# Reading an antibody interface, one substitution at a time

The target is a winged helix-turn-helix domain-containing protein from Methanosarcinaceae.

Target sequence: MPENMNMPENMNLKIGEAAGVLYHRLEEGECSLNQVKTHLSANGFDSQMALMSIGWLAREDKISLDKKSNRWYVRLK

Starting antibody Fv, numbered sequentially along each chain: VH: EVQLVQSGAEVKKPGSSVKVSCKASGGTFRNYAISWVRQAPGQGLEWMGGILPFNGFTNYAQKFQGRVTITADESTSTAYMELSSLRSEDTAVYYCARILWKPGSKSPPKHSWGQGTLVTVSS VL: NFMLTQPHSVSESPGKTVTISCTRSSGDIERMNVYWYQQRPGSAPTTVIYRNDKRPSGVPDRFSGSIDSSSNSASLTISGLKTEDEADYYCQSADLSTGRVVFGGGTKLTVL

Predicted complex (target, then binder):
Amino acid sequence: MPENMNMPENMNLKIGEAAGVLYHRLEEGECSLNQVKTHLSANGFDSQMALMSIGWLAREDKISLDKKSNRWYVRLK
Amino acid sequence: EVQLVQSGAEVKKPGSSVKVSCKASGGTFRNYAISWVRQAPGQGLEWMGGILPFNGFTNYAQKFQGRVTITADESTSTAYMELSSLRSEDTAVYYCARILWKPGSKSPPKHSWGQGTLVTVSS
Amino acid sequence: NFMLTQPHSVSESPGKTVTISCTRSSGDIERMNVYWYQQRPGSAPTTVIYRNDKRPSGVPDRFSGSIDSSSNSASLTISGLKTEDEADYYCQSADLSTGRVVFGGGTKLTVL
């Protein structure tokens, strides 16, 4: 089926882009969940996209999620 | 297979600007993170800044804030670094470097450096 | 803001093992990843260690990286030294709050 090239937004593409932004931030070091949201917001992605980007990388088995002192932290494996 | 090819050496006068290009081949350019690093003769590596090509967002070293501009053009898979108000101490080899992440790939991320661009600033 | 301090030079004989240190002046080194680069004379740098202890494809397993949280330092260890290992080595990390990158001053490895 042909894709509509004039679609305002391809959500699957946007989630992949957000996951890429998150991946490159995690190359620098670990992030708390708030730091993920802040970084993705600075790059044009809202909190929903930030959470979906974590899910994307988790499904690819590229991150570890750890809870420390009631805070979630994300890092690249 | 992924290569970064930089523009050729330049000789510049103090007070002028230089713009160095870094053309990427292979991979999906928008998935890159590109850094610019320079090295003065006989000196170590110095980070200047970086860019995410898909949205153009940049982060600059404090030392170069206000003098450096880093840009990316997805249509040509090329990143640029422009340094203004050149001084003799800006004489250096300028490198681009990148990390490529591919969605869904099990391969390790690729790390590449360009060949370097000598910029000489002399009166 | 922080600094990464490396010894200016180290030397060792072929076949032996050398360790190059990289000490972070502030902030916990274990929270930010450390990268190591090799630069032979006249050449562009190459990445020999990424994210503390991982080797890119093509880098021999005699190169290894580690983190010591108690001394707030990273180490690059090269075993079975070869003459082609003679190069400058740089560590790199980033500032947690700003994402700005800092290189160590570099270490000249001489293989005698």

All structures and outcomes here come from computational prediction rather than measurement.

## CDR-L1 and CDR-H2

The first variant changes light-chain asparagine 33 to tyrosine. This CDR-L1 asparagine hydrogen-bonds to the backbone of target Leu26 and Glu27, lies against Glu27 and Glu28, and pairs backbone to backbone with Glu28. Where this substitution is made, predicted affinity falls steeply, and the start remains the running best. No reliable bound pose emerges. A bulky ring probably cannot fit where a short amide sits so close to the target backbone.

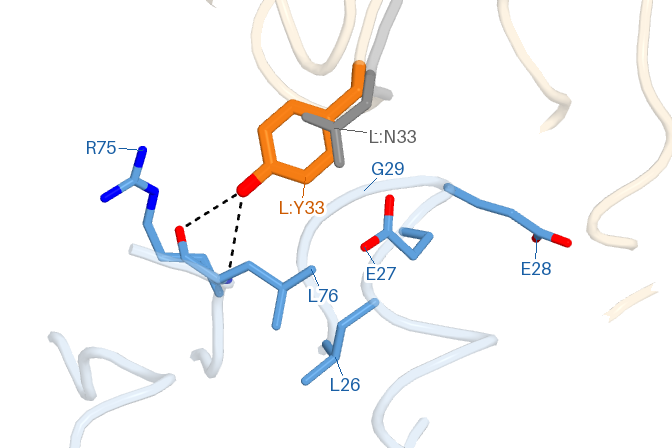
Light-chain asparagine 33 to tyrosine near target Leu26, Glu27 and Glu28, with the old side chain gray, the new one orange and target residues blue. These views use one predicted model apiece and draw its polar contacts as dashes; the discussion ignores those that don't recur across predictions.

Next comes heavy-chain phenylalanine 54 to isoleucine, in CDR-H2, where the ring rests against target Glu17, Val21 and Phe45. After this substitution, the binder shows a large predicted gain in affinity and becomes the running best. Ile54 keeps only the contact with target Glu17. Elsewhere, heavy-chain Ile99 loses target His24, heavy-chain Trp101 loses target Trp56, and light-chain Asn33 stops packing against target Glu27. A smaller side chain may relieve crowding, but the contacts alone do not explain the gain.

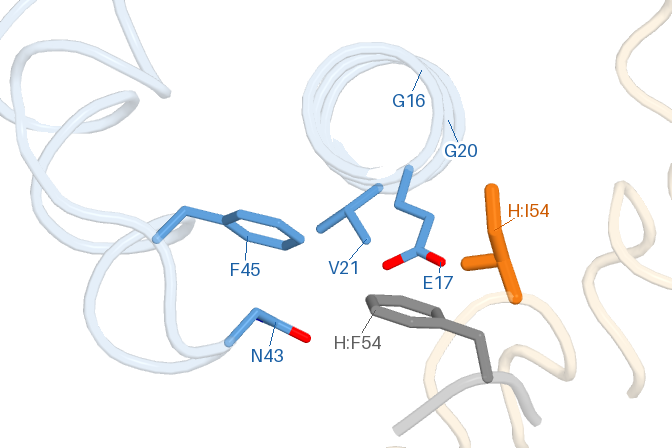
Heavy-chain phenylalanine 54 to isoleucine, with target Glu17, Val21 and Phe45.

## The light chain around target Glu27

Light-chain arginine 51 to asparagine alters CDR-L2. The arginine forms a salt bridge with target Glu27, leans on Glu27 and Leu76, and hydrogen-bonds to the backbone of Lys77. When introduced, the substitution severely impairs predicted binding and is not kept. The model finds no dependable pose, plausibly because a short, neutral side chain supplies neither the reach nor the charge of arginine.

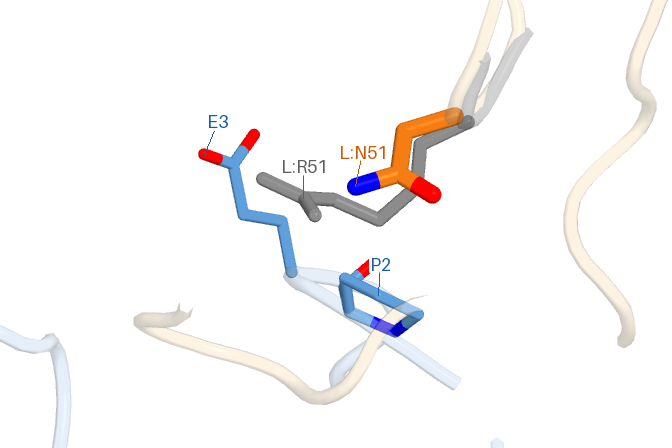
Light-chain arginine 51 to asparagine, with the old binder overlaid on the new pose and target Pro2 and Glu3 drawn.

Light-chain tyrosine 35 to alanine removes a CDR-L1 side chain that hydrogen-bonds to both the side chain and backbone of target Glu27. Predicted affinity is about maintained, and the running best stands. Ala35 makes no lasting contact, and heavy-chain Ile99 also loses touch with target Glu27. The hydrogen bonds may add little net stability, as often happens when water can replace them.

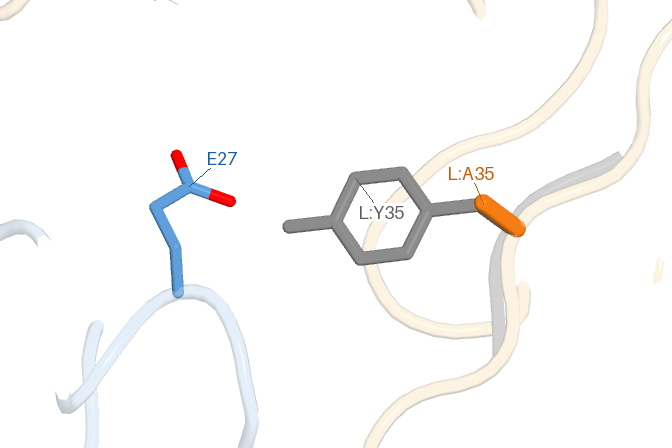
Light-chain tyrosine 35 to alanine, with target Glu27.

## CDR-H3 against the target helices

Heavy-chain tryptophan 101 to lysine replaces a ring that lies against Ala19, Gly20, Tyr23 and Leu57 in the target's helices. The prediction is much reduced binding, so tryptophan stays. The complex has no trustworthy pose. A slender lysine probably covers this largely nonpolar patch poorly, and its charge may go unsatisfied.

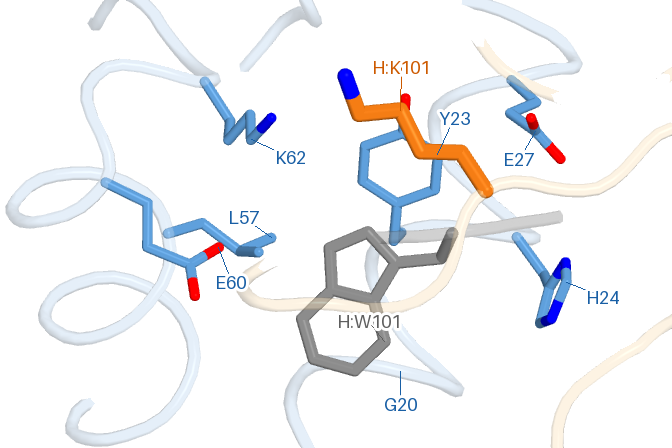
Heavy-chain tryptophan 101 to lysine, with target Gly20, Tyr23, Leu57 and Glu60.

Heavy-chain tryptophan 101 to glutamine offers the same patch a neutral amide. Where this substitution is made, modelled affinity drops sharply, and the running best is unchanged. Gln101 retains only target Tyr23, while light-chain Arg51 stops packing against target Glu27. Charge is therefore unlikely to be the whole problem with lysine; lost coverage seems to matter too.

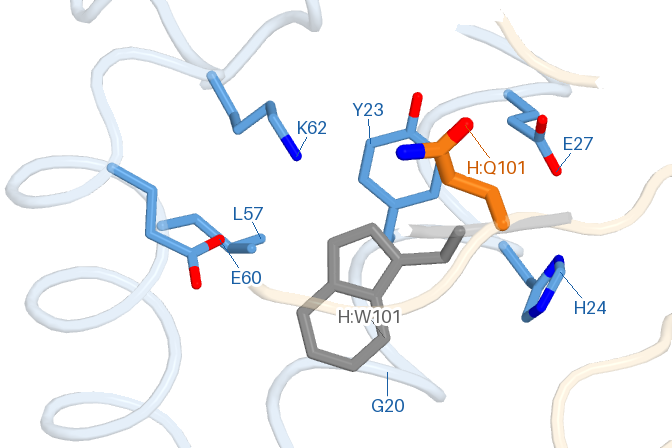
Heavy-chain tryptophan 101 to glutamine, with target Gly20, Tyr23 and Leu57.

## CDR-L3 and CDR-L1

Light-chain leucine 96 to histidine changes a CDR-L3 residue that only grazes target Arg25 and Gln35. Afterward, the binder shows rough parity in predicted affinity with the running best, which keeps leucine. Histidine brushes the same residues, suggesting that neither side chain contributes much in this setting.

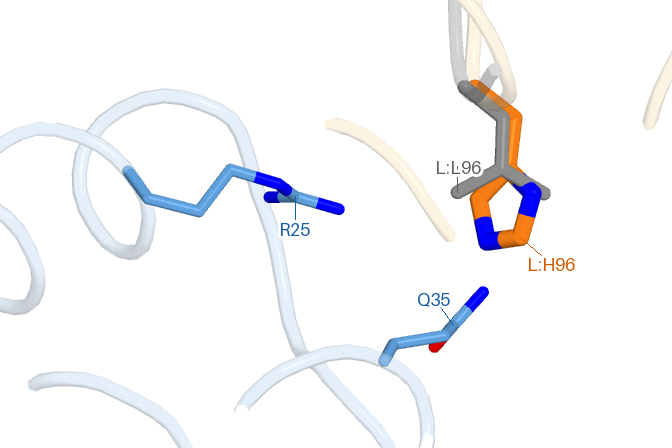
Light-chain leucine 96 to histidine, with target Arg25 and Gln35.

Light-chain methionine 32 to alanine shortens a CDR-L1 side chain resting on target Glu28. When introduced, it improves predicted binding, and this variant becomes the running best. Ala32 hardly reaches target Glu28 and Gly29, but other light-chain residues engage. Glu30 gains a backbone hydrogen bond with target Arg75, Asn33 packs against target Glu27 again, and Leu96 meets target Glu28. Removing bulk may let the surrounding loops settle closer.

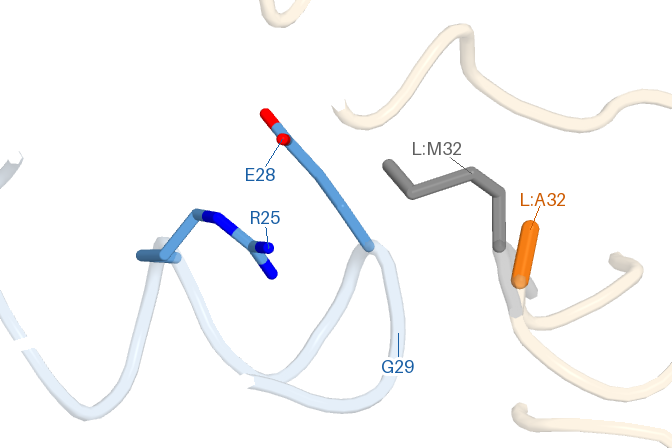
Light-chain methionine 32 to alanine, with target Arg25, Glu28 and Gly29.

Light-chain asparagine 33 to aspartate keeps the shape of the residue bonded to the backbone of target Leu26, Glu27 and Glu28, but adds a charge. Predicted affinity is greatly worsened, so asparagine remains. No convincing pose is found. Aspartate's side chain cannot donate hydrogen bonds to backbone carbonyls, and nearby glutamates would likely repel it. Together with the tyrosine variant, this points to a need for a small, neutral donor.

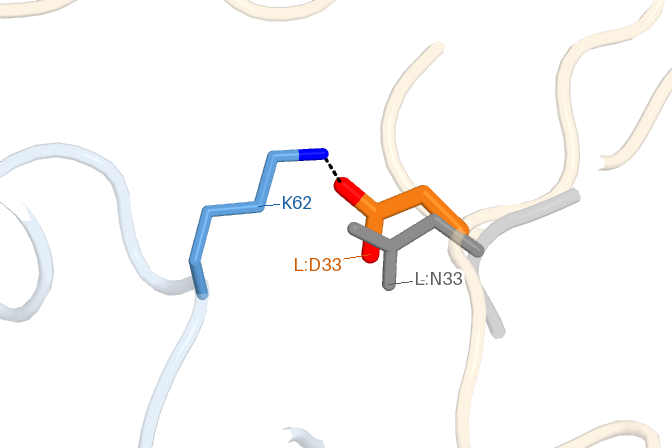
Light-chain asparagine 33 to aspartate, with the old binder overlaid on the new pose and target Lys62 drawn.

## The heavy chain around target His24

Heavy-chain tyrosine 32 to phenylalanine removes the hydroxyl from a CDR-H1 residue that skims target His24. The prediction is essentially no change in binding, and tyrosine is retained. Phe32 makes the same marginal contact, so the hydroxyl appears dispensable.

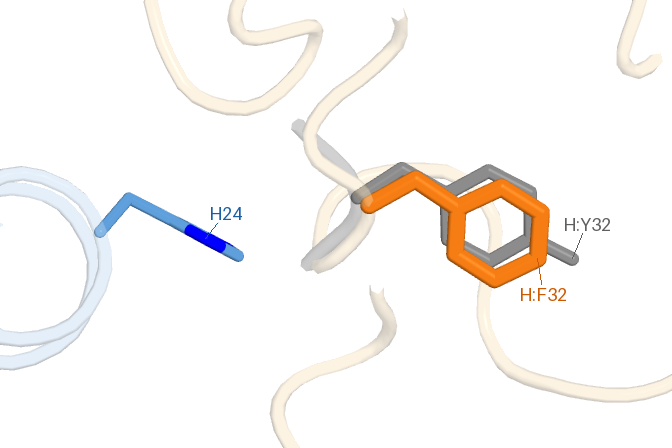
Heavy-chain tyrosine 32 to phenylalanine, with target His24.

Heavy-chain leucine 52 to aspartate puts a charge where CDR-H2 sits against target Val21 and His24. With this substitution, computed affinity falls far below the running best, which stands. Asp52 touches and hydrogen-bonds to target His24 but loses Val21, while heavy-chain Ile54 picks up target Gly20 and Val21. These additions probably cannot repay the cost of partly burying a carboxylate in place of leucine.

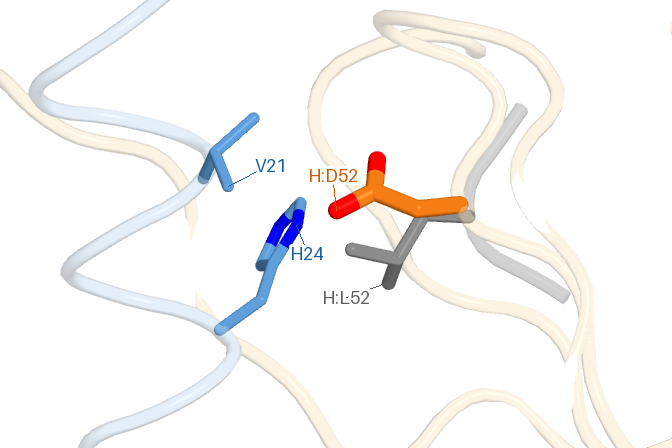
Heavy-chain leucine 52 to aspartate, with target Val21 and His24.

Heavy-chain isoleucine 99 to phenylalanine enlarges a CDR-H3 residue lying against target Glu27. After the substitution, predicted affinity is about level with the running best, so isoleucine stays. Phe99 keeps that contact, and heavy-chain Trp101 regains target Trp56. There seems to be room for a ring, but little reward for it.

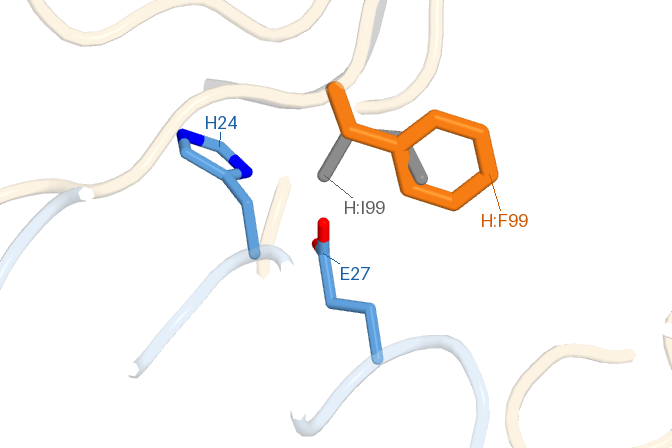
Heavy-chain isoleucine 99 to phenylalanine, with target His24 and Glu27.

Heavy-chain leucine 100 to glutamate changes the next residue, which has no consistent target contact. When introduced, it improves predicted binding and is carried into the running best. Glu100 only brushes target Tyr23 and His24, so direct contacts do not explain the gain. A polar residue may simply suit this part of the loop better.

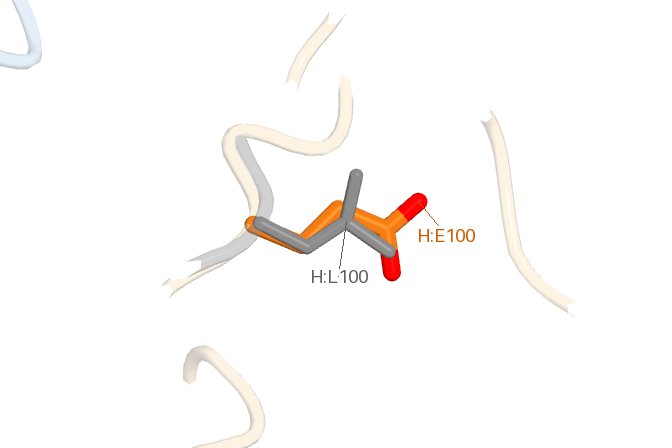
Heavy-chain leucine 100 to glutamate, with no target residue near enough to draw.

Heavy-chain tyrosine 32 to serine removes the whole ring that skims target His24. Expected affinity is roughly maintained, and the running best keeps tyrosine. Ser32 stays in faint contact with that histidine. As with phenylalanine, the result suggests that this position asks little of its side chain.

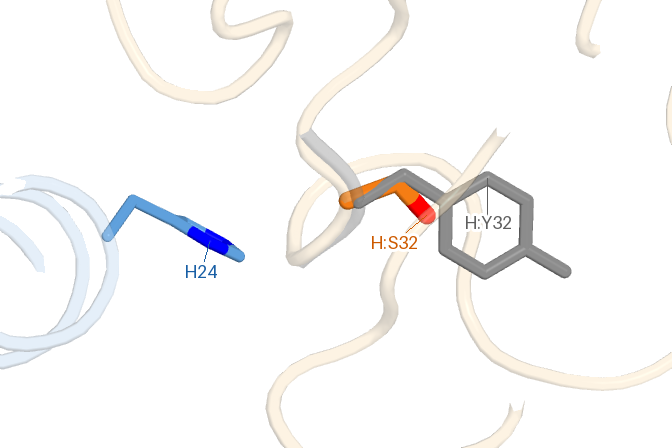
Heavy-chain tyrosine 32 to serine, with target His24.

## CDR-H3 and CDR-L2

Heavy-chain tryptophan 101 to arginine replaces a ring that now covers target Ala19, Gly20, Tyr23, Trp56 and Leu57. The prediction is about equal binding, and tryptophan stays in the running best. Arg101 lies along target Gly20, Tyr23 and His24 and forms a salt bridge with Glu60. Its length and flat guanidinium group may combine packing and charge pairing in a way that lysine and glutamine do not.

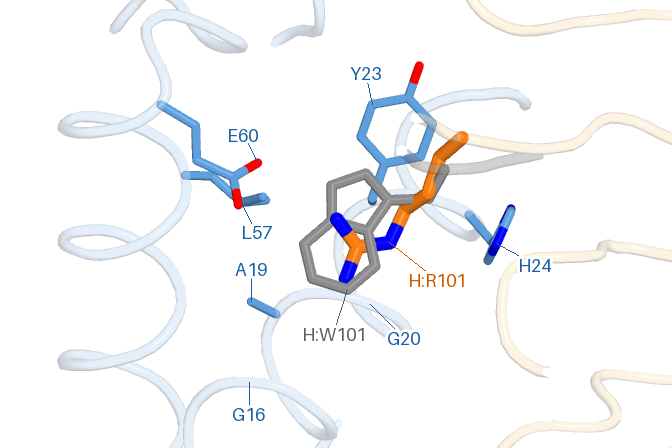
Heavy-chain tryptophan 101 to arginine, with target Gly20, Tyr23, His24 and Glu60.

Light-chain arginine 51 to alanine trims a residue that now touches target Leu76 and hydrogen-bonds to the backbone of Lys77, without its earlier salt bridge. Where this substitution is made, predicted affinity declines, and arginine is kept. Ala51 has no stable contact. Since asparagine also does poorly, reach toward the target's C-terminal end probably matters even without the bridge.

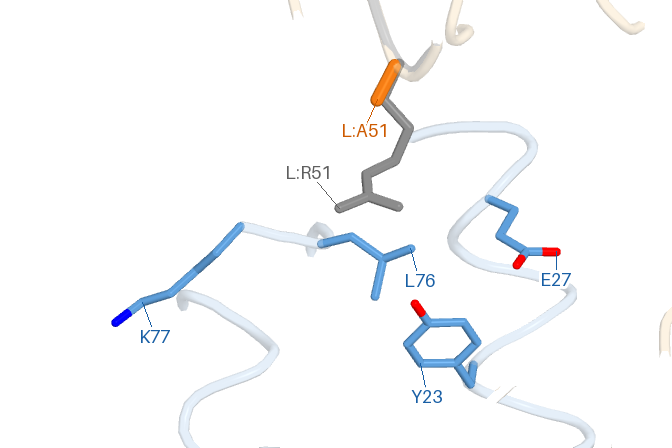
Light-chain arginine 51 to alanine, with target Glu27, Leu76 and Lys77.

## The whole interface

The best design overall combines heavy-chain phenylalanine 54 to isoleucine, light-chain methionine 32 to alanine and heavy-chain leucine 100 to glutamate. It is predicted to bind far better than the start, and its interface is modelled with confidence.

Final sequence: VH: EVQLVQSGAEVKKPGSSVKVSCKASGGTFRNYAISWVRQAPGQGLEWMGGILPINGFTNYAQKFQGRVTITADESTSTAYMELSSLRSEDTAVYYCARIEWKPGSKSPPKHSWGQGTLVTVSS VL: NFMLTQPHSVSESPGKTVTISCTRSSGDIERANVYWYQQRPGSAPTTVIYRNDKRPSGVPDRFSGSIDSSSNSASLTISGLKTEDEADYYCQSADLSTGRVVFGGGTKLTVL

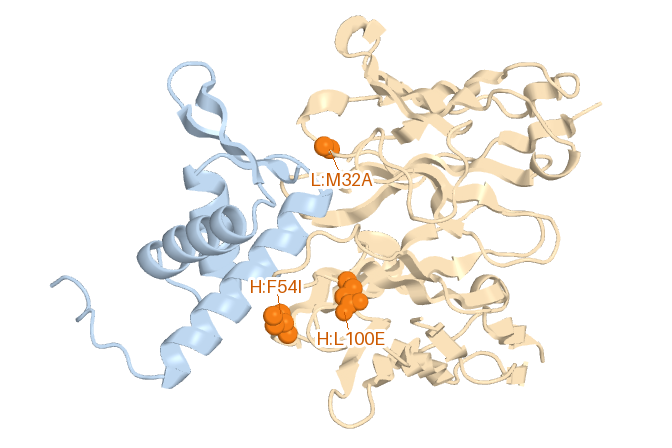
The final complex, with the target pale blue, the binder pale orange and side chains that differ from the start as orange spheres.

On the light chain, the predictions favor a small, neutral hydrogen-bond donor, Asn33, against the backbone of target Leu26 to Glu28, and a long Arg51 reaching target Leu76 and Lys77. On the heavy chain, they favor nonpolar Leu52 over target Val21 and His24. Heavy-chain position 101 calls for a large side chain with a flat group, tryptophan or arginine, over target Gly20 and Tyr23.

Around these anchors, the predictions prefer the smaller heavy-chain Ile54 and light-chain Ala32, along with heavy-chain Glu100. Heavy-chain positions 32 and 99 and light-chain positions 35 and 96 tolerate the substitutions tried. The predictions disfavor a ring or an acid at light-chain 33, a short side chain at light-chain 51, an acid at heavy-chain 52, and lysine or glutamine at heavy-chain 101.